# Mutating a nanobody against a DUF2693 domain-containing protein

The target is a DUF2693 domain-containing protein, or possibly one domain of it: MTNKYDSLTEAQKTKVRKHLSGLFLNGNVSFRFYKKDGTLRDSVGCLDQAVMEANNALPKEKSEPEQKPINLNVFKYFDLDKKAWRSFNLSSLEDVMEVKFDDLIDKIILNP

The starting nanobody, numbered sequentially along its chain: EVQLVESGGGLVQAGGSLRLSCVASGISFENLDLAWYRQPPGNERDWVATIFGTLTKYADSVKGRFTVSRDNAKNTLYLQMNSLEPEDTATYYCWDFMNDIWGQGTLVTVSS

The two are predicted to dock like this:
């Protein structure tokens, strides 16, 4: 295990996910996560809609109404290096903007 | 499971106003990050506005005319559209971008 995310309740995971999406919405976010092979990967991404529009990355798929179970471990973002939508598992996240994910989790949960 | 349902579309004359609603079910609304998109006839989807926490962002084409708000008690996101123009004609969608869930859309037609 690389961090304590899996030990959180669903309510706590939801708070952490919402905090992270806020960071990605407000600007470019540098972060590192472990791939399945155990290597640490550096990424820079965002959810800034204006940036995605400038990169022709806005979602274009015609929606059909659908119900989905939520996967609280998956975080989806626009990868600025790859110029593509990507995702990673929060349980494999090492740090965000040079702050260890476990420390960020503690701050979010202790300041409800 | 999460589901989004839009309503409030219809026919309106140029200069008029409409308020769209997006109702979420299957999760508490305060835990969702939502955006409004629209698809003009024969065109790709365009971003309209995003609301996350206290953050609200608008596309340049709608700034000053459209306002996003929410009512957490009703699990509802609103899009107040004022000073409508024929180019605002589109099917309007709400999107949970964290979970990649779309509603069915509601059609807005603005006549001259």
């Amino acid at each position: 295990m690389t961090n304590k995310y899996d030990s959180l309740t669903e309510a706590q995971k939801t708070k952490v996910r919402k905090h992270l999406s806020g960071l990605f919405l407000n600007g470019n976010v540098s972060f590192r996560f472990y791939k399945k092979d155990g290597t640490l990967r550096d990424s820079v991404g965002c959810l800034d809609q204006a940036v995605m529009e400038a990169n022709n990355a806005l979602p274009k798929e015609k929606s059909e109404p659908e119900q989905k179970p939520i996967n609280l471990n998956v975080f989806k973002y626009f990868d600025l290096d790859k110029k593509a939508w990507r995702s990673f598992n929060l349980s494999s996240l090492e740090d965000v903007m040079e702050v260890k994910f476990d420390d960020l989790i503690d701050k979010i949960i202790l300041n409800p | 499971e999460v589901q989004l349902v839009e309503s409030g579309g219809g026919l309106v004359q140029a200069g008029g106003s409409l308020r769209l609603s997006c109702v979420a079910s299957g999760i508490s609304f305060e835990n969702l990050d939502l955006a409004w998109y629209r698809q003009p006839p024969g065109n790709e989807r365009d971003w309209v506005a995003t609301i996350f926490g206290t953050l609200t962002k608008y596309a340049d084409s709608v700034k000053g005319r459209f306002t996003v708000s929410r009512d957490n008690a009703k699990n509802t996101l609103y899009l107040q559209m004022n000073s409508l123009e024929p180019e605002d004609t589109a099917t309007y969608y709400c999107w949970d971008f964290m979970n990649d869930i779309w509603g069915q859309g509601t059609l807005v037609t603005v006549s001259s």

All structures and changes in binding described here are computed predictions, and none has been measured.

## 1. Positions 27, 30 and 98

The first mutant changes the nanobody's I to M at position 27, E to D at 30 and M to N at 98. In CDR1, I27 rests against target I70 and E30 makes a backbone hydrogen bond to target K18. In CDR3, M98 touches target S21 and F75.

This mutant is predicted to bind far more weakly, so the starting design remains the running best. No reliable binding geometry emerges. One possibility is that short, polar asparagine cannot replace methionine against an aromatic ring.

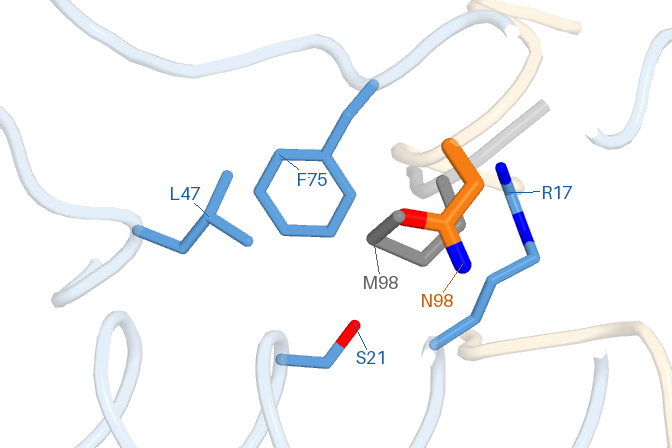
M to N at position 98, with the old side chain gray, the new one orange, and target R17, S21, L47 and F75 blue. These views use one predicted model apiece and draw its polar contacts as dashes; some don't hold up in repeat predictions, and the text doesn't count them.

## 2. Positions 27, 50 and 100

Next come I to L at position 27, T to S at 50 and D to E at 100. I27 contacts target I70, while T50 in CDR2 grazes target L25 and Q49. D100 in CDR3 forms a salt bridge with target K76 and a backbone hydrogen bond to K68.

The combination is predicted to be strongly deleterious. All three mutations are conservative, and without a dependable model of the complex the loss is unexplained.

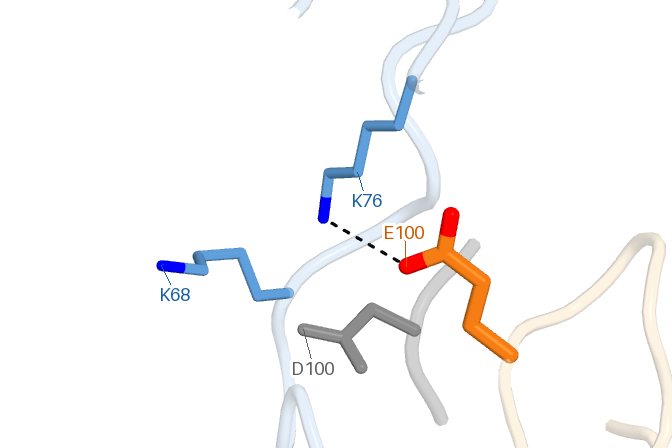
D to E at position 100, beside target K68 and K76.

## 3. Positions 33, 52 and 98

This mutant carries D to Y at position 33, F to Y at 52 and M to L at 98. D33 in CDR1 hydrogen bonds to target S21. F52 in CDR2 lies along a target helix at K18, S21, G22 and L25, and M98 touches target S21 and F75.

Much weaker binding is predicted, and the nanobody's placement is uncertain. A bulky ring at 33 may crowd the helix, though its effect cannot be separated from the others.

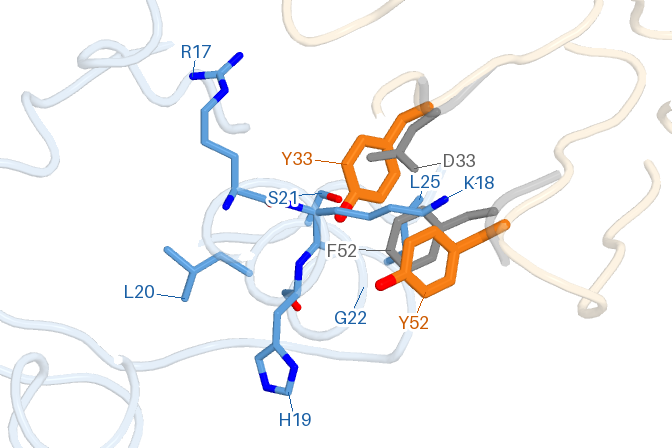
D to Y at position 33 and F to Y at 52, overlaid on the earlier design's pose near target K18, S21, G22 and L25.

## 4. Positions 33, 98 and 100

The mutations are D to Q at position 33, M to Y at 98 and D to E at 100. On the target, D33 contacts S21, M98 contacts S21 and F75, and D100 contacts K68 and K76.

Together they are predicted to be highly deleterious. No trustworthy complex results, but every replacement is larger, so crowding is plausible.

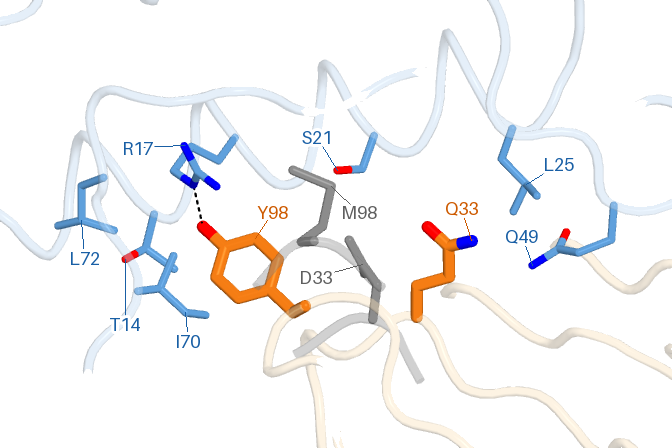
M to Y at position 98 and D to Q at 33, with target R17, S21, L25 and I70.

## 5. Positions 52 and 99

Here F to H at position 52 accompanies N to D at 99. F52 lies on the target helix, and N99 in CDR3 hydrogen bonds to target R17 and touches I70.

The mutant is predicted to bind more tightly and becomes the running best, carrying both mutations forward. D99 keeps the I70 contact and forms a salt bridge with R17, while H52 still covers target K18, G22 and L25. A close approach between two positive residues, nanobody R70 and target K18, also disappears. Aspartate adds a complementary charge with almost no change in shape, a likely benefit, although neither mutation is tested alone.

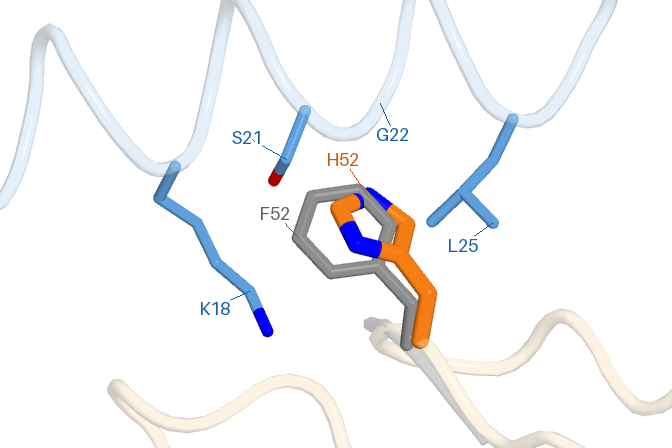
F to H at position 52, against target K18, S21, G22 and L25.

## 6. Positions 52, 97 and 99

The new running best receives H to T at position 52, F to T at 97 and D to L at 99. H52 sits on the target helix, F97 in CDR3 nestles against target L25 and L47, and D99 pairs with target R17.

This set is predicted to bind far more weakly, with no convincing bound arrangement. Removing two rings and a charge probably sacrifices both packing and electrostatic attraction.

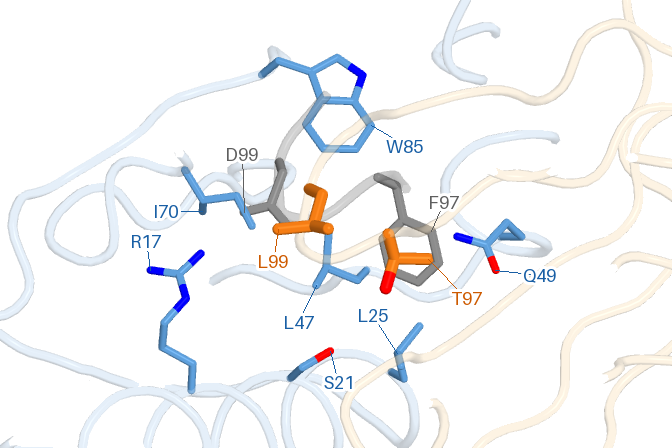
F to T at position 97 and D to L at 99, near target R17, L25, L47 and I70.

## 7. Positions 97 and 99

F to R at position 97 and D to S at 99 replace the ring beside target L25 and L47 and the acid beside target R17.

The pair is predicted to be strongly deleterious. R97 hydrogen bonds to target S21 and still touches L47, but leaves L25. S99 retains only target I70. Elsewhere, nanobody T50 takes over from Y37 in hydrogen bonding to target Q49. The likely costs are the missing salt bridge and a charge placed against nonpolar surface.

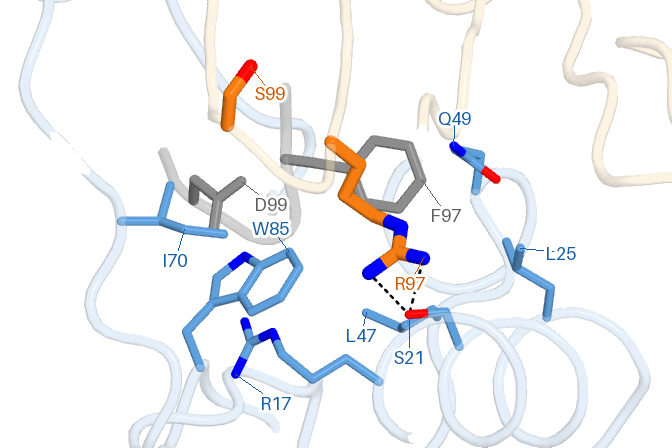
F to R at position 97 and D to S at 99, with target R17, S21, L25, L47 and I70.

## 8. Positions 33, 55 and 98

This mutant combines D to W at position 33, L to H at 55 and M to G at 98. D33 bonds to target S21, and L55 in CDR2 only brushes target L25 and N26. In the running best, M98 touches target S21, L47 and F75.

Predicted binding is much weaker, and the complex cannot be modelled with confidence. Tryptophan may be too large beside the helix, while glycine leaves no side chain to fill methionine's place.

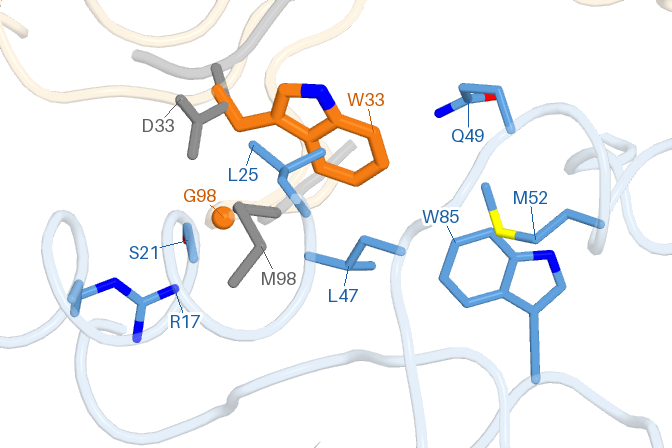
D to W at position 33 and M to G at 98, near target S21, L25 and L47.

## 9. Positions 97 and 99

Now F to Y at position 97 joins D to S at 99. The original residues contact target L25 and L47, and target R17 and I70, respectively.

The mutant is predicted to bind far more weakly. Y97 touches target S21 and L47 and hydrogen bonds to the backbone of K76, but gives up L25. S99 loses R17, and nanobody D100 loses its backbone bond to target K68. Because mutant 7 shares this serine, the lost salt bridge is a suspect in both.

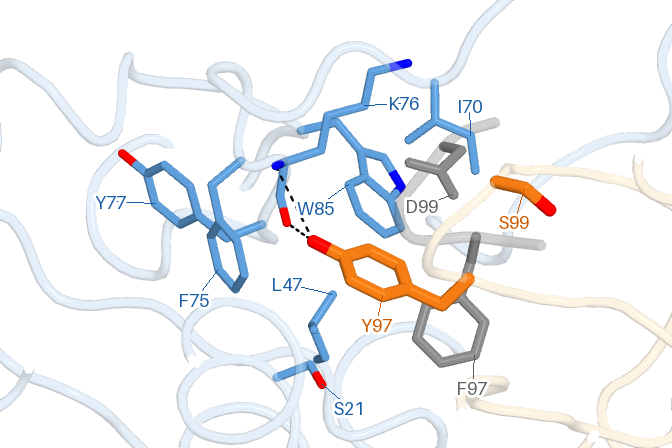
F to Y at position 97 and D to S at 99, beside target S21, L47, I70 and K76.

## 10. Positions 33, 53 and 99

The mutations are D to G at position 33, G to V at 53 and D to E at 99. D33 bonds to target S21, G53 in CDR2 has no consistent partner, and D99 pairs with target R17.

They are predicted to be deleterious. E99 preserves the salt bridge and adds a backbone hydrogen bond to target K68, and V53 reaches target K18, but G33 loses contact. Keeping the charge at 99 may explain why the setback is milder than with the serine mutants, while losing the S21 bond may contribute to it.

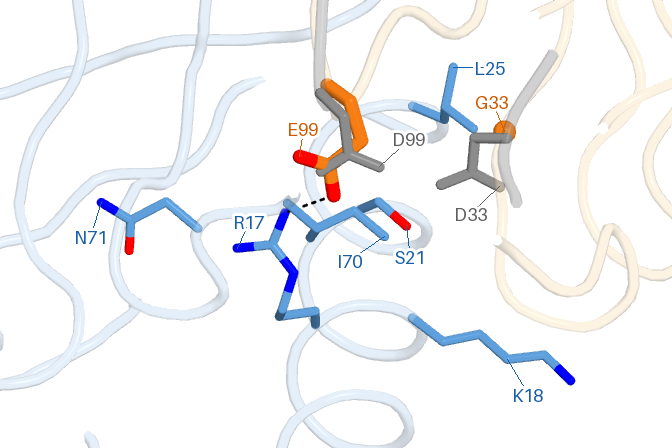
D to E at position 99 and D to G at 33, with target R17, K18, S21 and I70.

## 11. Positions 52 and 98

H to Y at position 52 is paired with M to L at 98. H52 covers target K18, G22 and L25, and M98 touches target S21, L47 and F75.

Weaker binding is predicted. Y52 leaves K18 and hydrogen bonds to target N26, farther along the helix, while L98 trades L47 for target R17. The larger ring and branched side chain may fit these surfaces less well, despite their new contacts.

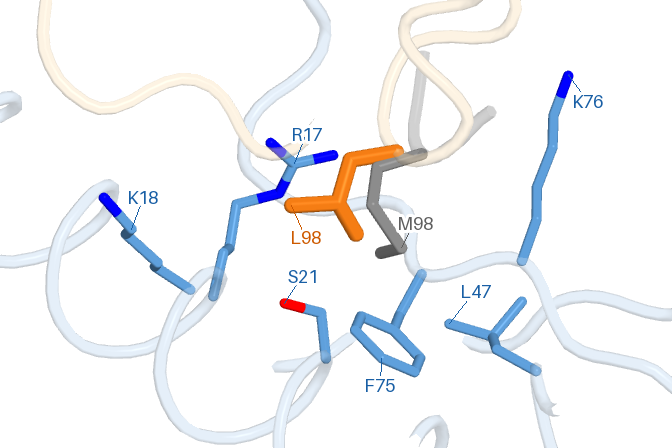
M to L at position 98, among target R17, S21, L47 and F75.

## 12. Positions 27 and 99

This mutant has I to R at position 27 and D to S at 99. I27 now only skims target I70, whereas D99 contacts both I70 and R17.

The result is predicted to be severely deleterious, and no reliable placement is found. Removing an acid and adding a base probably suits this region poorly, given the positive charges of target R17 and K68.

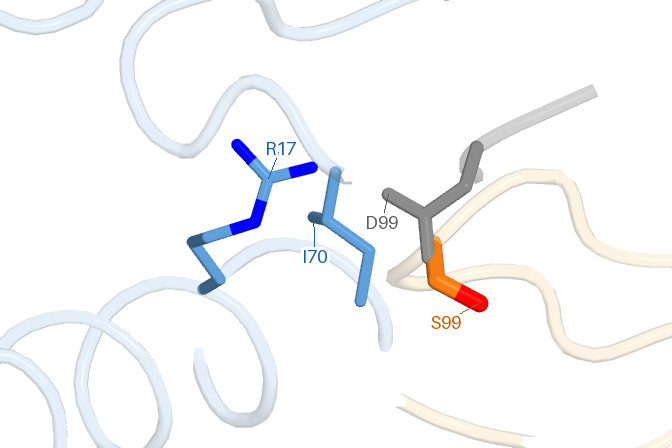
D to S at position 99, beside target R17 and I70.

## 13. Positions 27, 50 and 95

Next are I to L at position 27, T to L at 50 and W to G at 95. I27 lightly touches target I70, as T50 does target L25 and Q49. W95 in CDR3 rests against target P59 and W85.

The combination is predicted to be beneficial, and all three mutations enter the running best. L27 settles against I70 and L50 against L25, while G95 has no lasting contact. Nanobody W47 and H52 gain hydrogen bonds involving backbone atoms, with target E53 and K18 respectively. Against that, nanobody K57 loses its salt bridge to target D48, and nanobody D46 approaches the similarly charged E53.

Better hydrophobic packing may outweigh these costs, and removing tryptophan may let the surfaces resettle. No single mutation can take the credit, and L27 also appeared in mutant 2.

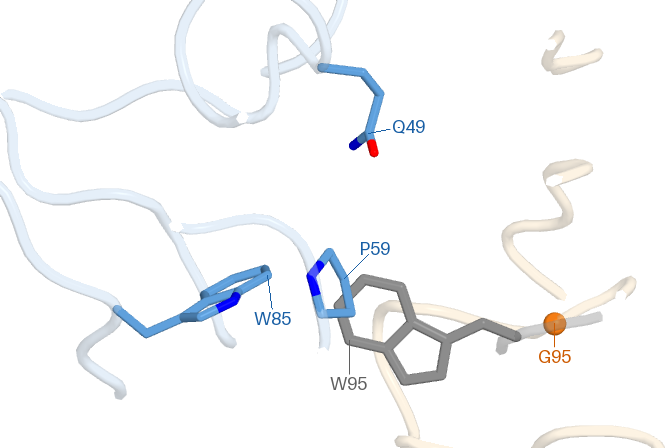
W to G at position 95, near target Q49, P59 and W85.

## 14. Positions 99 and 100

D to N at position 99 and D to N at 100 neutralize adjacent acids. In the running best, these form salt bridges with target R17 and K68, respectively.

This mutant is predicted to bind much more weakly. Both bridges vanish, leaving N99 against target I70 and N100 hydrogen bonded to the backbone of target K60. Since the side chains hardly change in size, this is the clearest suggestion that charge matters here.

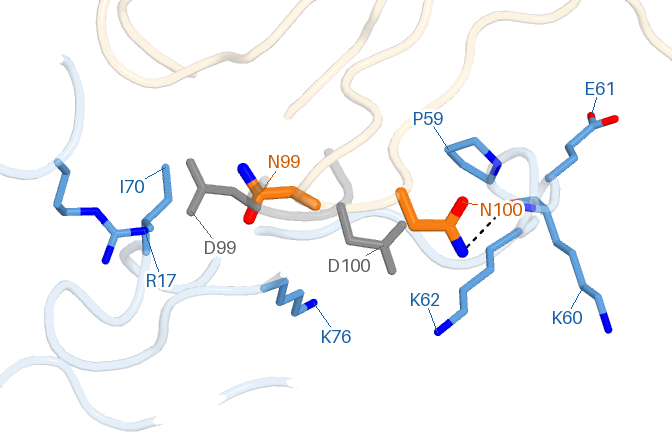
D to N at positions 99 and 100, with target R17, K60, I70 and K76.

## 15. Positions 50, 98 and 99

Here the mutations are L to W at position 50, M to F at 98 and D to A at 99. On the target, L50 touches L25, M98 now touches L47, F75 and K76, and D99 pairs with R17.

They are predicted to be strongly deleterious, leaving the bound geometry unresolved. Two bulkier side chains may overfill the interface, and alanine cannot form the salt bridge.

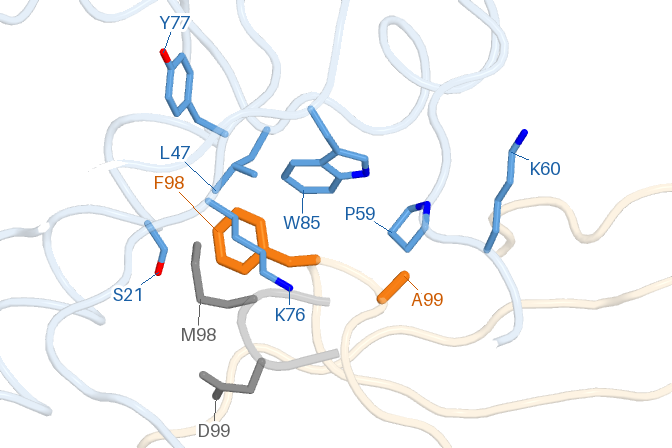
M to F at position 98 and D to A at 99, overlaid on the earlier design's pose near target S21, L47, K76 and W85.

## 16. Positions 31, 32 and 97

This mutant carries N to R at position 31, L to F at 32 and F to Y at 97. In CDR1, N31 touches target T14 and L32 makes a backbone hydrogen bond to target K18. F97 lies against target L25, L47 and P59.

It is predicted to bind more weakly, so the running best is unchanged. All those contacts survive, R31 also reaches target L72, and nanobody D33 gains a salt bridge with K18. The contacts do not explain the decline.

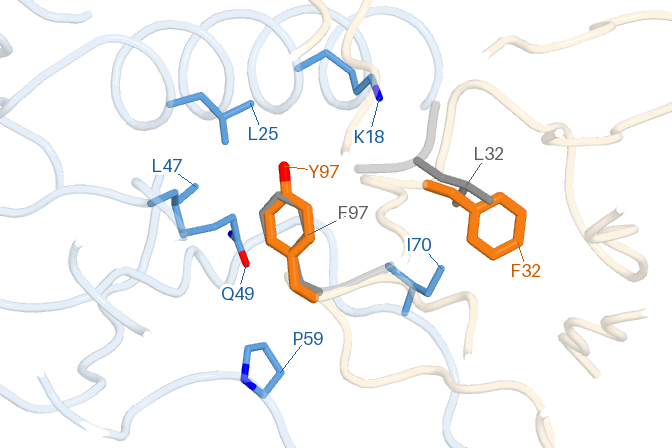
F to Y at position 97 and L to F at 32, with target K18, L25, L47 and P59.

## What the predictions favor

The best design overall is mutant 13: EVQLVESGGGLVQAGGSLRLSCVASGLSFENLDLAWYRQPPGNERDWVALIHGTLTKYADSVKGRFTVSRDNAKNTLYLQMNSLEPEDTATYYCGDFMDDIWGQGTLVTVSS

It carries I to L at position 27, T to L at 50, F to H at 52, W to G at 95 and N to D at 99. It is predicted to bind far more tightly than the starting nanobody, with moderate confidence in the modelled interface.

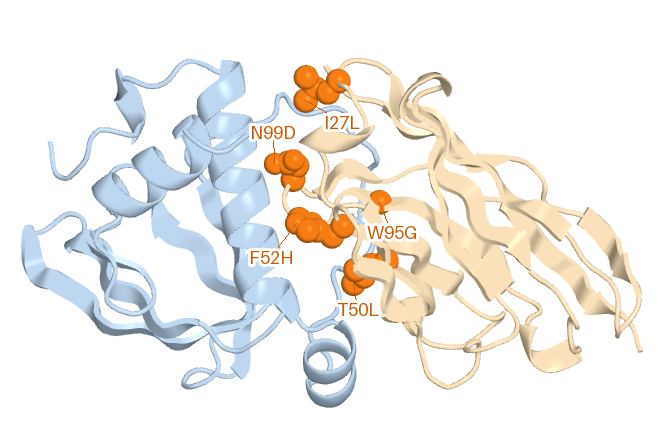
The final complex, with the target pale blue, the nanobody pale orange and the side chains that differ from the start as orange spheres.

The predictions most consistently favor negative charge in CDR3, with nanobody D99 facing target R17 and D100 facing target K68. They also favor moderately sized hydrophobic side chains: L27 against target I70, L50 against target L25, F97 against target L25, L47 and P59, and flexible M98 against target L47 and F75. Along the target helix from K18 to L25, compact H52 offers both packing and hydrogen bonds, and D33 bonds to S21. Position 95 can do without a large ring, at least alongside the two new leucines. Framework Y37 and W47 cover target Q49 and L58, although neither is varied.

The predictions argue against removing the acid at 99, replacing D33, F97 or M98 with the alternatives tried, or putting tyrosine at 52. Each of these cautions is an inference from mutants with several changes at once.